Mutating an antibody Fv against a Pseudomonas DUF1652 protein

The binder covers a surface of the Pseudomonas DUF1652 domain-containing protein made up of a strand, a long helical stretch and the adjoining loops. The binder is an antibody Fv whose heavy and light chain residues are marked HC and LC; unmarked residues belong to the target. Numbering runs sequentially along each chain and follows no antibody scheme. All structures and binding outcomes here are computed, and none comes from an experiment.

Target sequence: MFSKPDIQRVLETAFLPSKCECVVAPNETFSVKLLHPESGDIQLYVTGLSLSEVDSSRSIARLVLSLREQRDLMGQMNLSMRRMA

Starting design: VH: QVQLVQSGAEVKKPGASVKVSCKAFGYDLYISIIHWVRQAPGQGLEWVGWIKFSSGNTKYAQKFQGRVTMTRDTSISTAYMELSRLRSDDTAVYYCARELQNGPYYMLVVWGQGTMVTVSS VL: DIQMTQSPSSVSASVGDRVTIACRASQDISNLLNWYQQRPGKAPQLLIYAASNLRSGVPSRFSGSGSGTDFTLTINSLQPEDFATYYCQQSYSSVYTFGGGTKLEIK

Structure prediction before any mutation:
Amino acid sequence: MFSKPDIQRVLETAFLPSKCECVVAPNETFSVKLLHPESGDIQLYVTGLSLSEVDSSRSIARLVLSLREQRDLMGQMNLSMRRMA
Amino acid sequence: QVQLVQSGAEVKKPGASVKVSCKAFGYDLYISIIHWVRQAPGQGLEWVGWIKFSSGNTKYAQKFQGRVTMTRDTSISTAYMELSRLRSDDTAVYYCARELQNGPYYMLVVWGQGTMVTVSS
Amino acid sequence: DIQMTQSPSSVSASVGDRVTIACRASQDISNLLNWYQQRPGKAPQLLIYAASNLRSGVPSRFSGSGSGTDFTLTINSLQPEDFATYYCQQSYSSVYTFGGGTKLEIK
């Protein structure tokens, strides 16, 4: 089973140069926020990801690929958010 | 290219069950929530429920609680909706739709083509 | 459940007209309201999210406004391709609900 630091490290590395903010929430869920490295605009912000569902290197790889696809789709459809000042 | 492709039209008798499939092409549904929405002929859209693909967790509209079952197969990126004890007023087009999230905002962005289910005696 | 009431249920208008469609929620939903367009025989398509934000590729003649309980969709300078049914939908609750729809018929 992977810990929060392991998942956070993988996500931070996988999404460079974007800044990755991974926050653990109550009930063993976590969120992922990807920020543009220069503008700080939110490229992707998903919540309610289950720590129990990311329990192997295979499921972590699937998570990374799924997050990349969703980020790209959000950008293509102009669904990204500007970061608040 | 993201697509949701649904199974073909179904004709059923009252009291039977129907199971509609919704397959993703071009990406993995692993972190996705898939919604089901139906539309009776000449009527508006009616939300049926959602399934979280990774966990299998579901939520159903109260109207369908006890008659609908949503499942998924993670290995083939396919979601299913089964509706039991069919009545004539279950005649509708059933859509699957992929939810996207942007912070606090949730929206149904990618829709399947719809599956016509006709319930007649 | 949060009830969504749309008005009018149908409207007939000419090319070039301004059309306004209203949507009212049974409780405060902040700006967590989406608008969908459904052309005959097609699946719905997201038009506007968060009350006022246009999806990519949606013409600027479409606009949305409102917060709380009262929302509007406005189409300026109506075009023939805008013939469709329009639905509002709240995402405030994990139990989604749609408005009853507004059918736009072009004279």

Each variant is compared with the parent sequence, meaning the best design so far, and replaces it only if predicted to be better.

1. Q: HC I31, in CDR-H1, rests against L49, S66 and L67. Is the HC I31V variant worth pursuing for binding? A: Not for binding, which is predicted to be about the same. Valine keeps those contacts, so the extra methyl group of isoleucine seems dispensable.

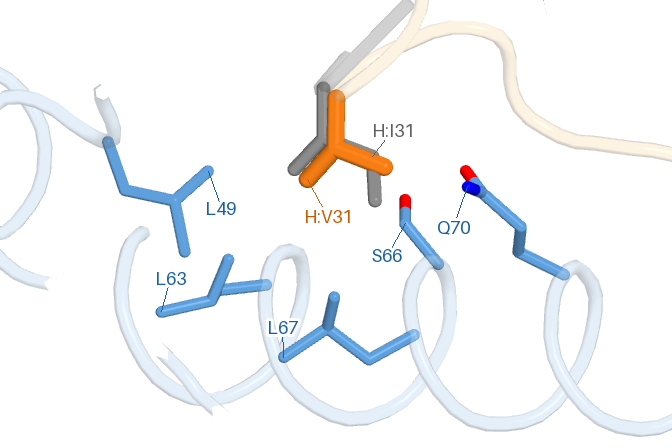
HC I31V is shown with the old side chain gray, the new one orange, and target residues L49, S66, L67 and their neighbors blue. In every panel, a dashed line is a polar contact in that particular model; only those that persist from model to model count as bonds in the text.

2. Q: HC Y27 touches E69, HC L100 lies against Q70, L73 and M74, HC G103 hydrogen-bonds to Y45, and HC V109 meets M77. Does HC Y27L + L100D + G103R + V109I compromise binding? A: Yes, severely, in the prediction. No reliable bound arrangement emerges. Placing aspartate against a largely nonpolar patch may contribute, but no single mutation can be blamed.

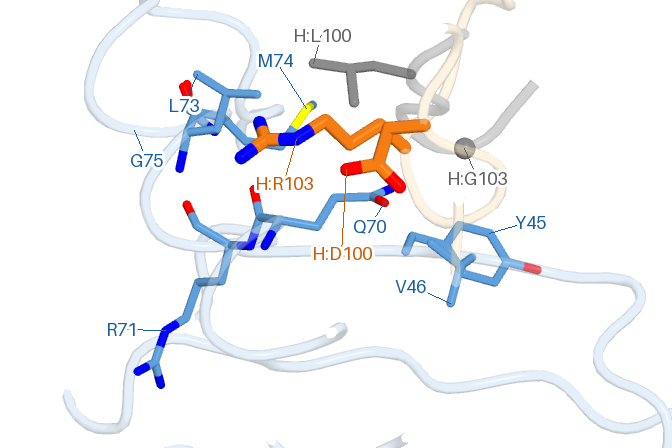
HC G103R + L100D is laid onto the parent's pose near Y45, Q70, L73 and M74.

3. Q: HC G103, in CDR-H3, pairs backbone to backbone with Y45 on the strand. Is HC G103L something I'd regret ordering? A: Probably; predicted binding gets worse. Leucine contacts Y45 and T47, but the hydrogen bond disappears and HC N102 loses M81. Glycine, having no side chain, probably lets the loop fit closely against the strand.

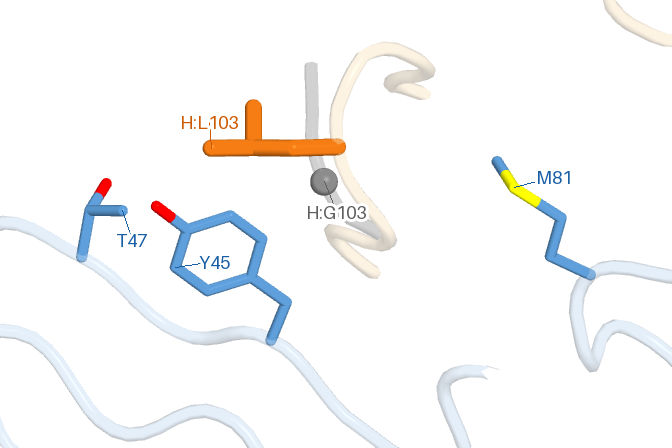
HC G103L is shown beside Y45, T47 and M81.

4. Q: HC N102 contacts M74 and M81 and hydrogen-bonds to the L79 backbone. How does HC N102M alter the interaction? A: It leaves the modelled interaction about as strong. Methionine adds contacts with I42, L44, Y45 and S80, but the L79 bond goes, as does one between LC S56 and M77. Gains and losses may cancel.

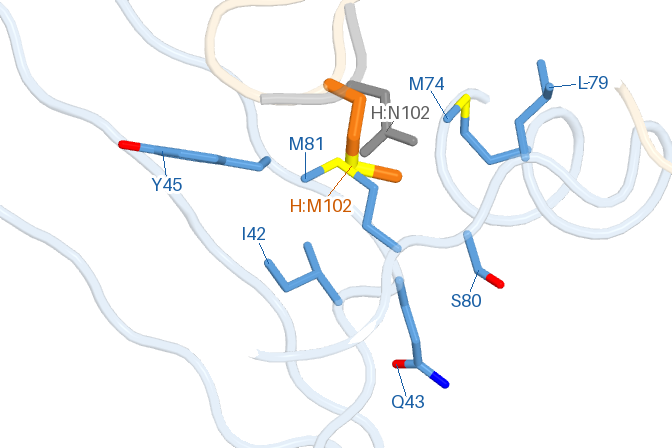
HC N102M is shown among I42, Y45, M74, L79 and M81.

5. Q: HC N102 still sits by M74, M81 and the L79 backbone. What does HC N102Q do to the strength of the complex? A: It is predicted to strengthen it, and this variant becomes the parent sequence. Glutamine keeps the old contacts, reaches L44 and hydrogen-bonds to the Y45 backbone. Its extra methylene probably lets it fill more of the pocket without giving up the amide's bonding.

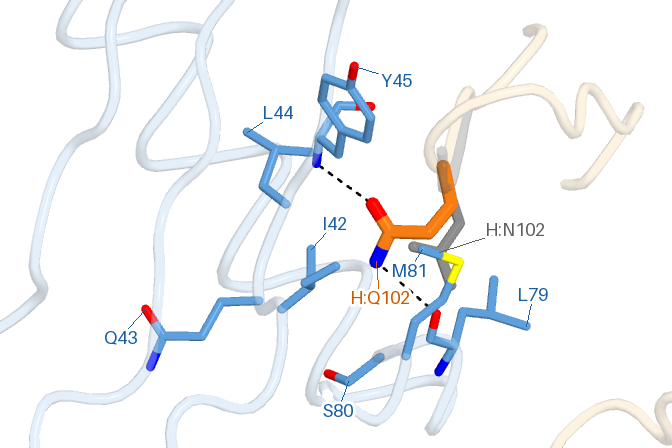
HC N102Q is shown among L44, Y45, L79 and M81.

6. Q: HC G103 bonds to the Y45 backbone. Would HC G103I make the binder better? A: Probably not; predicted binding is far worse. Isoleucine touches Y45 and T47, but the backbone pairing is lost, along with the bond from HC Q102 to L79. A side chain branching so near the backbone may distort the loop even more than leucine does.

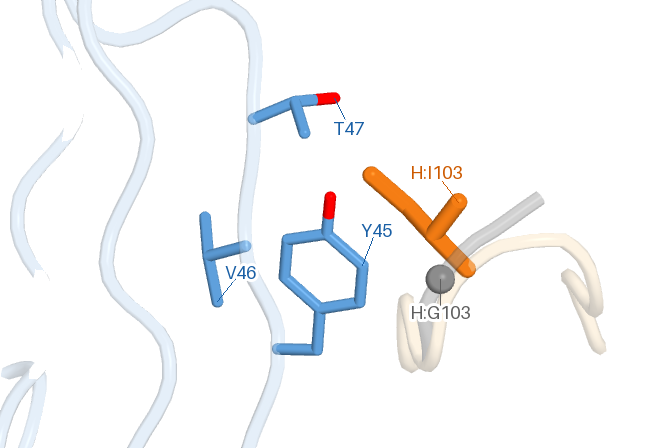
HC G103I is shown beside Y45, V46 and T47.

7. Q: HC S32, in CDR-H1, makes no lasting contact with the target. Is HC S32K worth pursuing? A: No, it is predicted to bind worse. Lysine forms a salt bridge with E69 and bonds to the S66 backbone, and other contacts appear elsewhere, although HC I31 loses Q70. These contacts do not explain the decline; the cost of stripping water from lysine is one possibility.

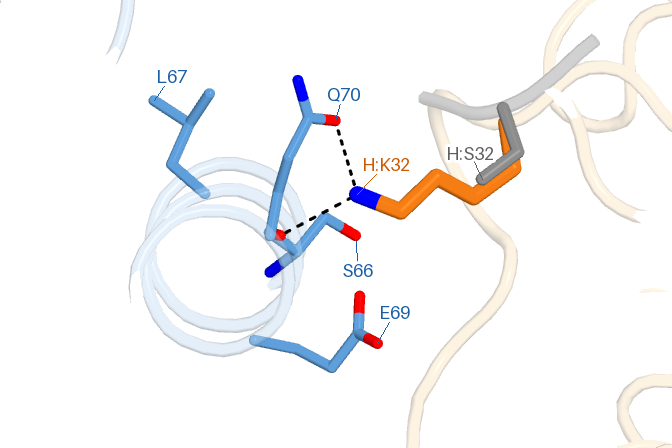
HC S32K is shown near S66, E69 and Q70.

8. Q: HC Q102 contacts L44, M74 and M81 and bonds to the Y45 and L79 backbones. Does HC Q102F compromise binding relative to the parent sequence? A: No, computed binding roughly matches it. The ring nestles against I42, Y45, M74 and M81, apparently making up for the lost hydrogen bonds. Glutamine stays.

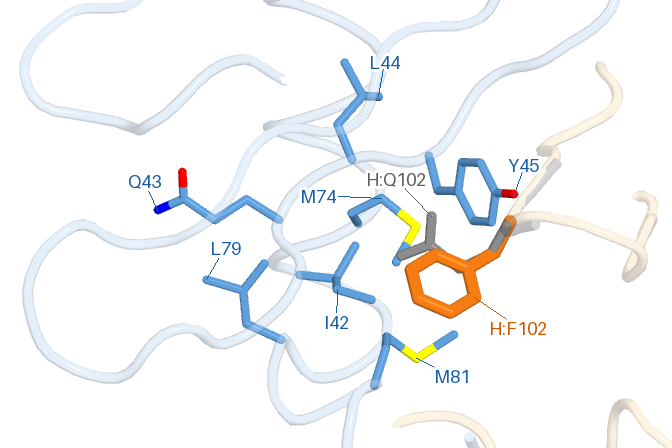
HC Q102F is shown among I42, Y45, M74 and M81.

9. Q: HC L100 covers Q70, L73 and M74, while HC Q101 touches V46 and bonds to T47. Framework residue LC Y49 meets L79, and LC S56 touches M77 and N78, bonding to the M77 backbone. Would I regret ordering HC L100F + HC Q101H + LC Y49R + LC S56V? A: Probably; binding is expected to worsen. Both new HC residues keep their contacts, but LC R49 only grazes the target and LC V56 lacks the backbone bond. HC Q102 also loses L79, and HC Y105 loses M81. A looser hold on this target loop may be responsible.

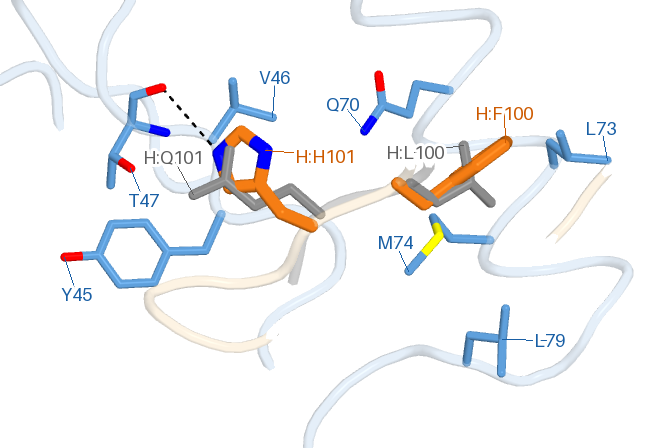
HC Q101H + L100F is shown near V46, T47, Q70, L73 and M74.

10. Q: HC Y27 touches E69, HC S54 bonds to E53, HC L100 lies on the helix, and HC Q101 holds V46 and T47. How does HC Y27K + S54H + L100S + Q101Y alter the interaction? A: The predicted interaction is greatly diminished. The binder cannot be placed with confidence, so there are no contacts to show which mutation matters.

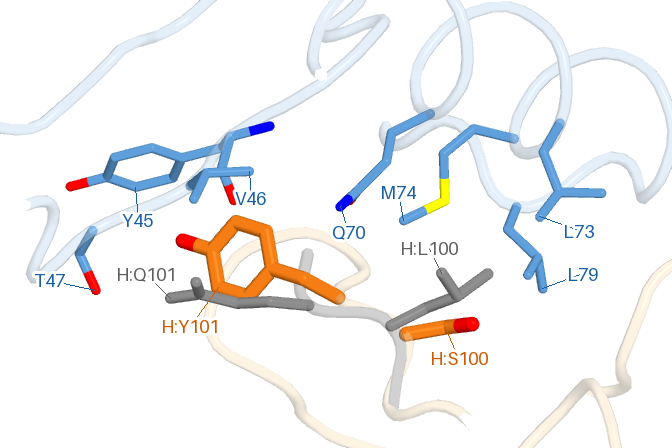
HC Q101Y + L100S is laid onto the parent's pose near V46, T47, L73 and M74.

11. Q: HC R98, at the base of CDR-H3, forms a salt bridge with E69. What does HC R98Y do to the strength of the complex? A: It strengthens the modelled complex and is carried forward. Tyrosine trades the salt bridge for a hydrogen bond to Q70. A neutral, rigid ring may cost less to bury here than a flexible, charged side chain.

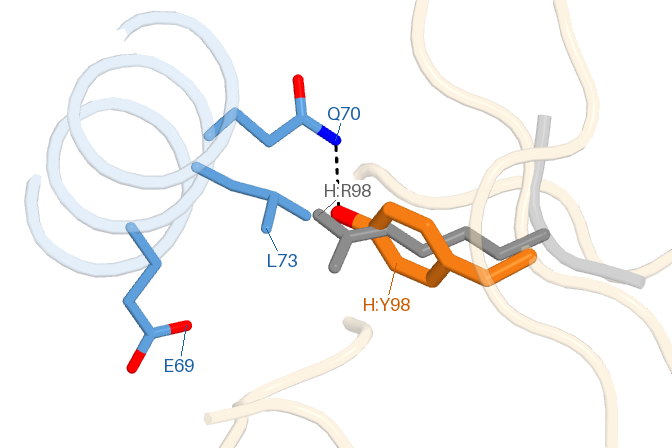
HC R98Y is shown beside E69, Q70 and L73.

12. Q: HC I31 now contacts L49, L63, S66, L67 and Q70. Would HC I31V make this parent sequence better? A: Probably not; predicted binding looks unchanged. Valine retains only L63 and S66, suggesting that the other contacts contribute little.

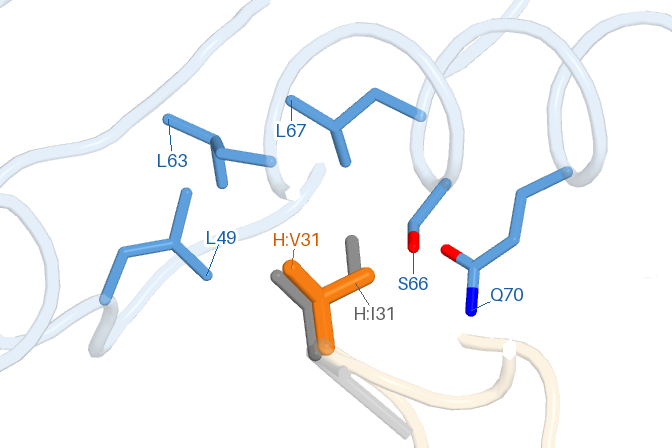
HC I31V is shown among L49, L63, S66, L67 and Q70.

13. Q: LC R55, in CDR-L2, leans on M77. Is LC R55Y worth pursuing? A: No, it is expected to bind worse. Tyrosine still touches M77, and HC Q1 gains a bond to Q76, but LC S56 loses its backbone bond to M77 and HC M107 loses L79. The ring may unsettle its neighbors' fit.

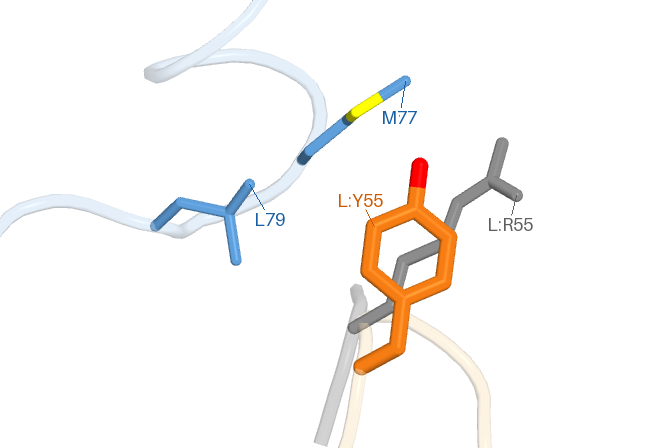
LC R55Y is shown beside M77 and L79.

14. Q: HC K52, in CDR-H2, hydrogen-bonds to the G48 backbone. Does HC K52G compromise binding? A: Yes, the predicted loss is large, and no dependable pose is found. Removing the side chain removes its bond, and glycine may also make the binder's loop too flexible.

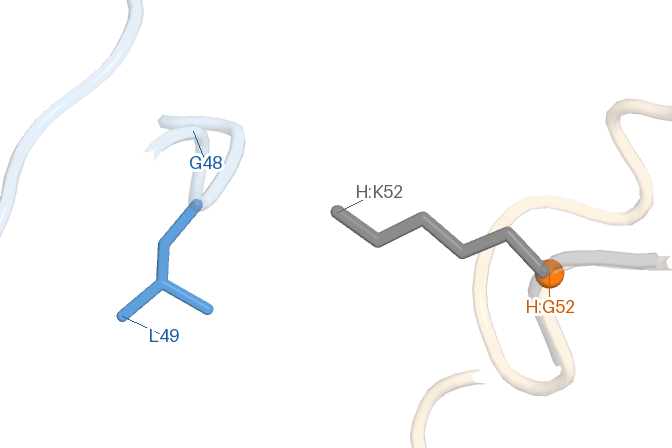
HC K52G is laid onto the parent's pose beside G48 and L49.

15. Q: HC D28 forms a salt bridge with R62, touches L65 and bonds through its backbone to S66 and E69. HC I31 sits between L49 and the helix, HC Y106 brushes T47, and LC Y49 meets L79. Would I regret ordering HC D28T + HC I31N + HC Y106H + LC Y49Q? A: No, predicted binding improves, and all four enter the parent sequence. HC N31 hydrogen-bonds to S66 and Q70 while touching L49 and L63. HC T28 keeps L65 and E69 but gives up the salt bridge, HC H106 makes no stable contact, and LC Q49 keeps L79. The new bonds to the helix may help, but no mutation's effect is isolated.

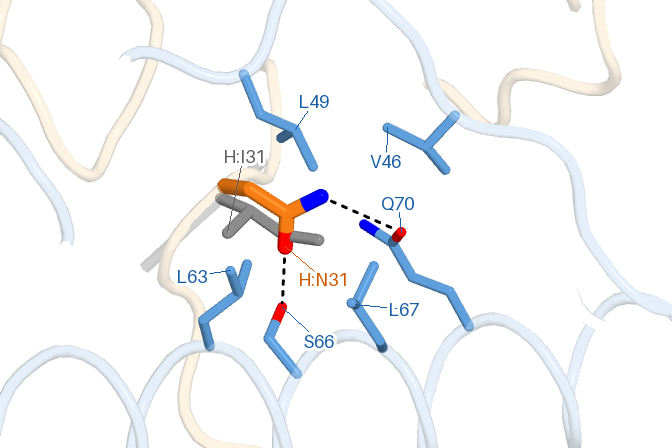
HC I31N is shown among L49, L63, S66 and Q70.

16. Q: HC N31 bonds to S66 and Q70 and touches L49 and L63. How does HC N31F alter the interaction? A: Its computed strength is essentially unaltered. Phenylalanine lies against V54, R62, L63 and S66, and its backbone bonds to Q70. This may offset the loss of bonds from HC Y30 to E53 and from HC Y98 to Q70.

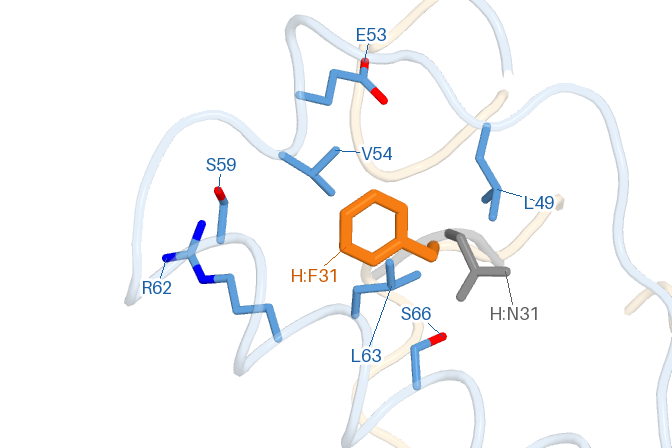
HC N31F is shown among V54, R62, L63 and S66.

17. Q: HC Y27 touches E69, HC Y98 bonds to Q70, HC L100 covers Q70, L73 and M74, and HC V109 meets M77. What does HC Y27K + Y98N + L100M + V109F do to the complex? A: It is predicted to weaken it greatly. HC K27 only skims the helix, HC N98 makes no lasting contact, and HC M100 loses Q70, while HC F109 keeps M77. Together these changes probably loosen the grip on the helix.

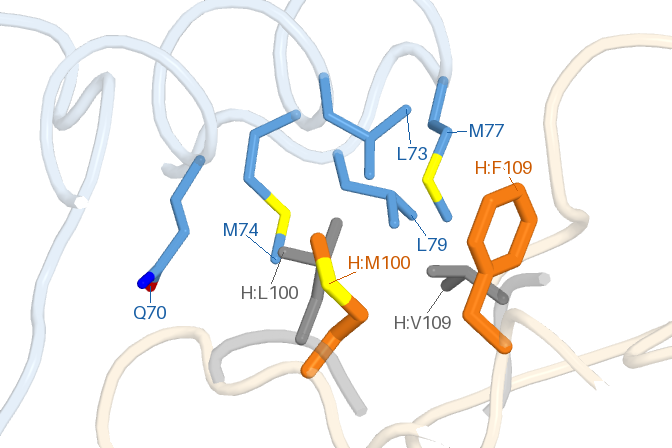
HC L100M + V109F is shown near Q70, L73, M74 and M77.

18. Q: HC Q102 now bonds to the backbones of I42, Q43, Y45 and L79 and contacts L44, M74 and M81. Would HC Q102F make the binder better? A: Probably not; modelled binding is about the same. The ring contacts I42, L44, Y45, M74 and M81, while HC Y105 loses M81 and LC Q49 loses L79. Aromatic packing again seems to stand in for hydrogen bonding.

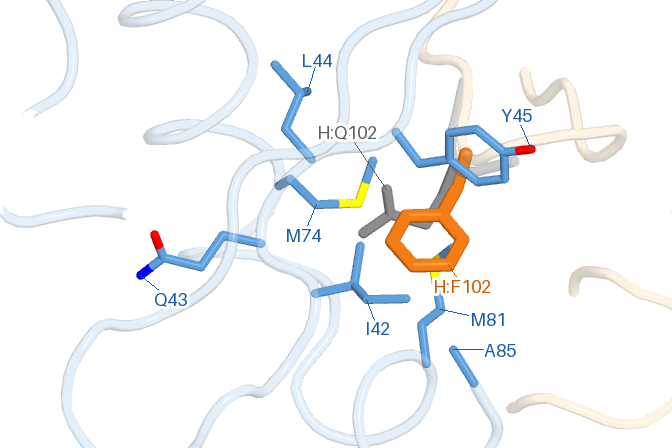
HC Q102F is shown among I42, L44, Y45, M74 and M81.

The best design overall is variant 15, which carries HC D28T + I31N + R98Y + N102Q + Y106H together with LC Y49Q. It is predicted to bind far better than the starting design, and its interface is modelled with confidence.

Final design: VH: QVQLVQSGAEVKKPGASVKVSCKAFGYTLYNSIIHWVRQAPGQGLEWVGWIKFSSGNTKYAQKFQGRVTMTRDTSISTAYMELSRLRSDDTAVYYCAYELQQGPYHMLVVWGQGTMVTVSS VL: DIQMTQSPSSVSASVGDRVTIACRASQDISNLLNWYQQRPGKAPQLLIQAASNLRSGVPSRFSGSGSGTDFTLTINSLQPEDFATYYCQQSYSSVYTFGGGTKLEIK

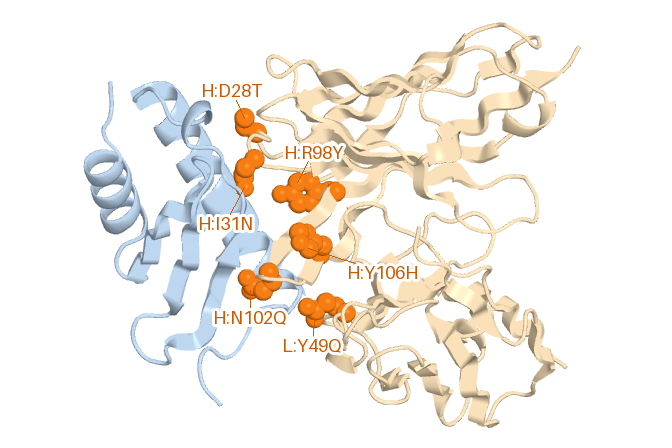
The final complex is shown with the target pale blue, the binder pale orange, and side chains that differ from the start as orange spheres.

Along the target's strand, the predictions favor glycine at HC 103 for backbone pairing with Y45, with HC Q101 bonding to T47. At HC 102 they favor glutamine, which bridges the strand and L79. Phenylalanine does about as well there, whereas methionine is no better than asparagine. In CDR-H2, they favor keeping HC K52 against the G48 backbone.

Along the helix, the predictions favor tyrosine over arginine at HC 98 and tolerate varied side chains at HC 31. HC Y27 and HC L100 look worth keeping for their packing, although they are only replaced in combinations. Around M77, the favored arrangement has LC R55 beside the backbone bond from LC S56.

The predictions argue against bulk at HC 103, glycine at HC 52, lysine at HC 32 and tyrosine at LC 55. They also caution against choosing a mutation for a salt bridge alone: this surface appears to reward hydrogen bonds to its backbone and a close fit by neutral side chains more reliably.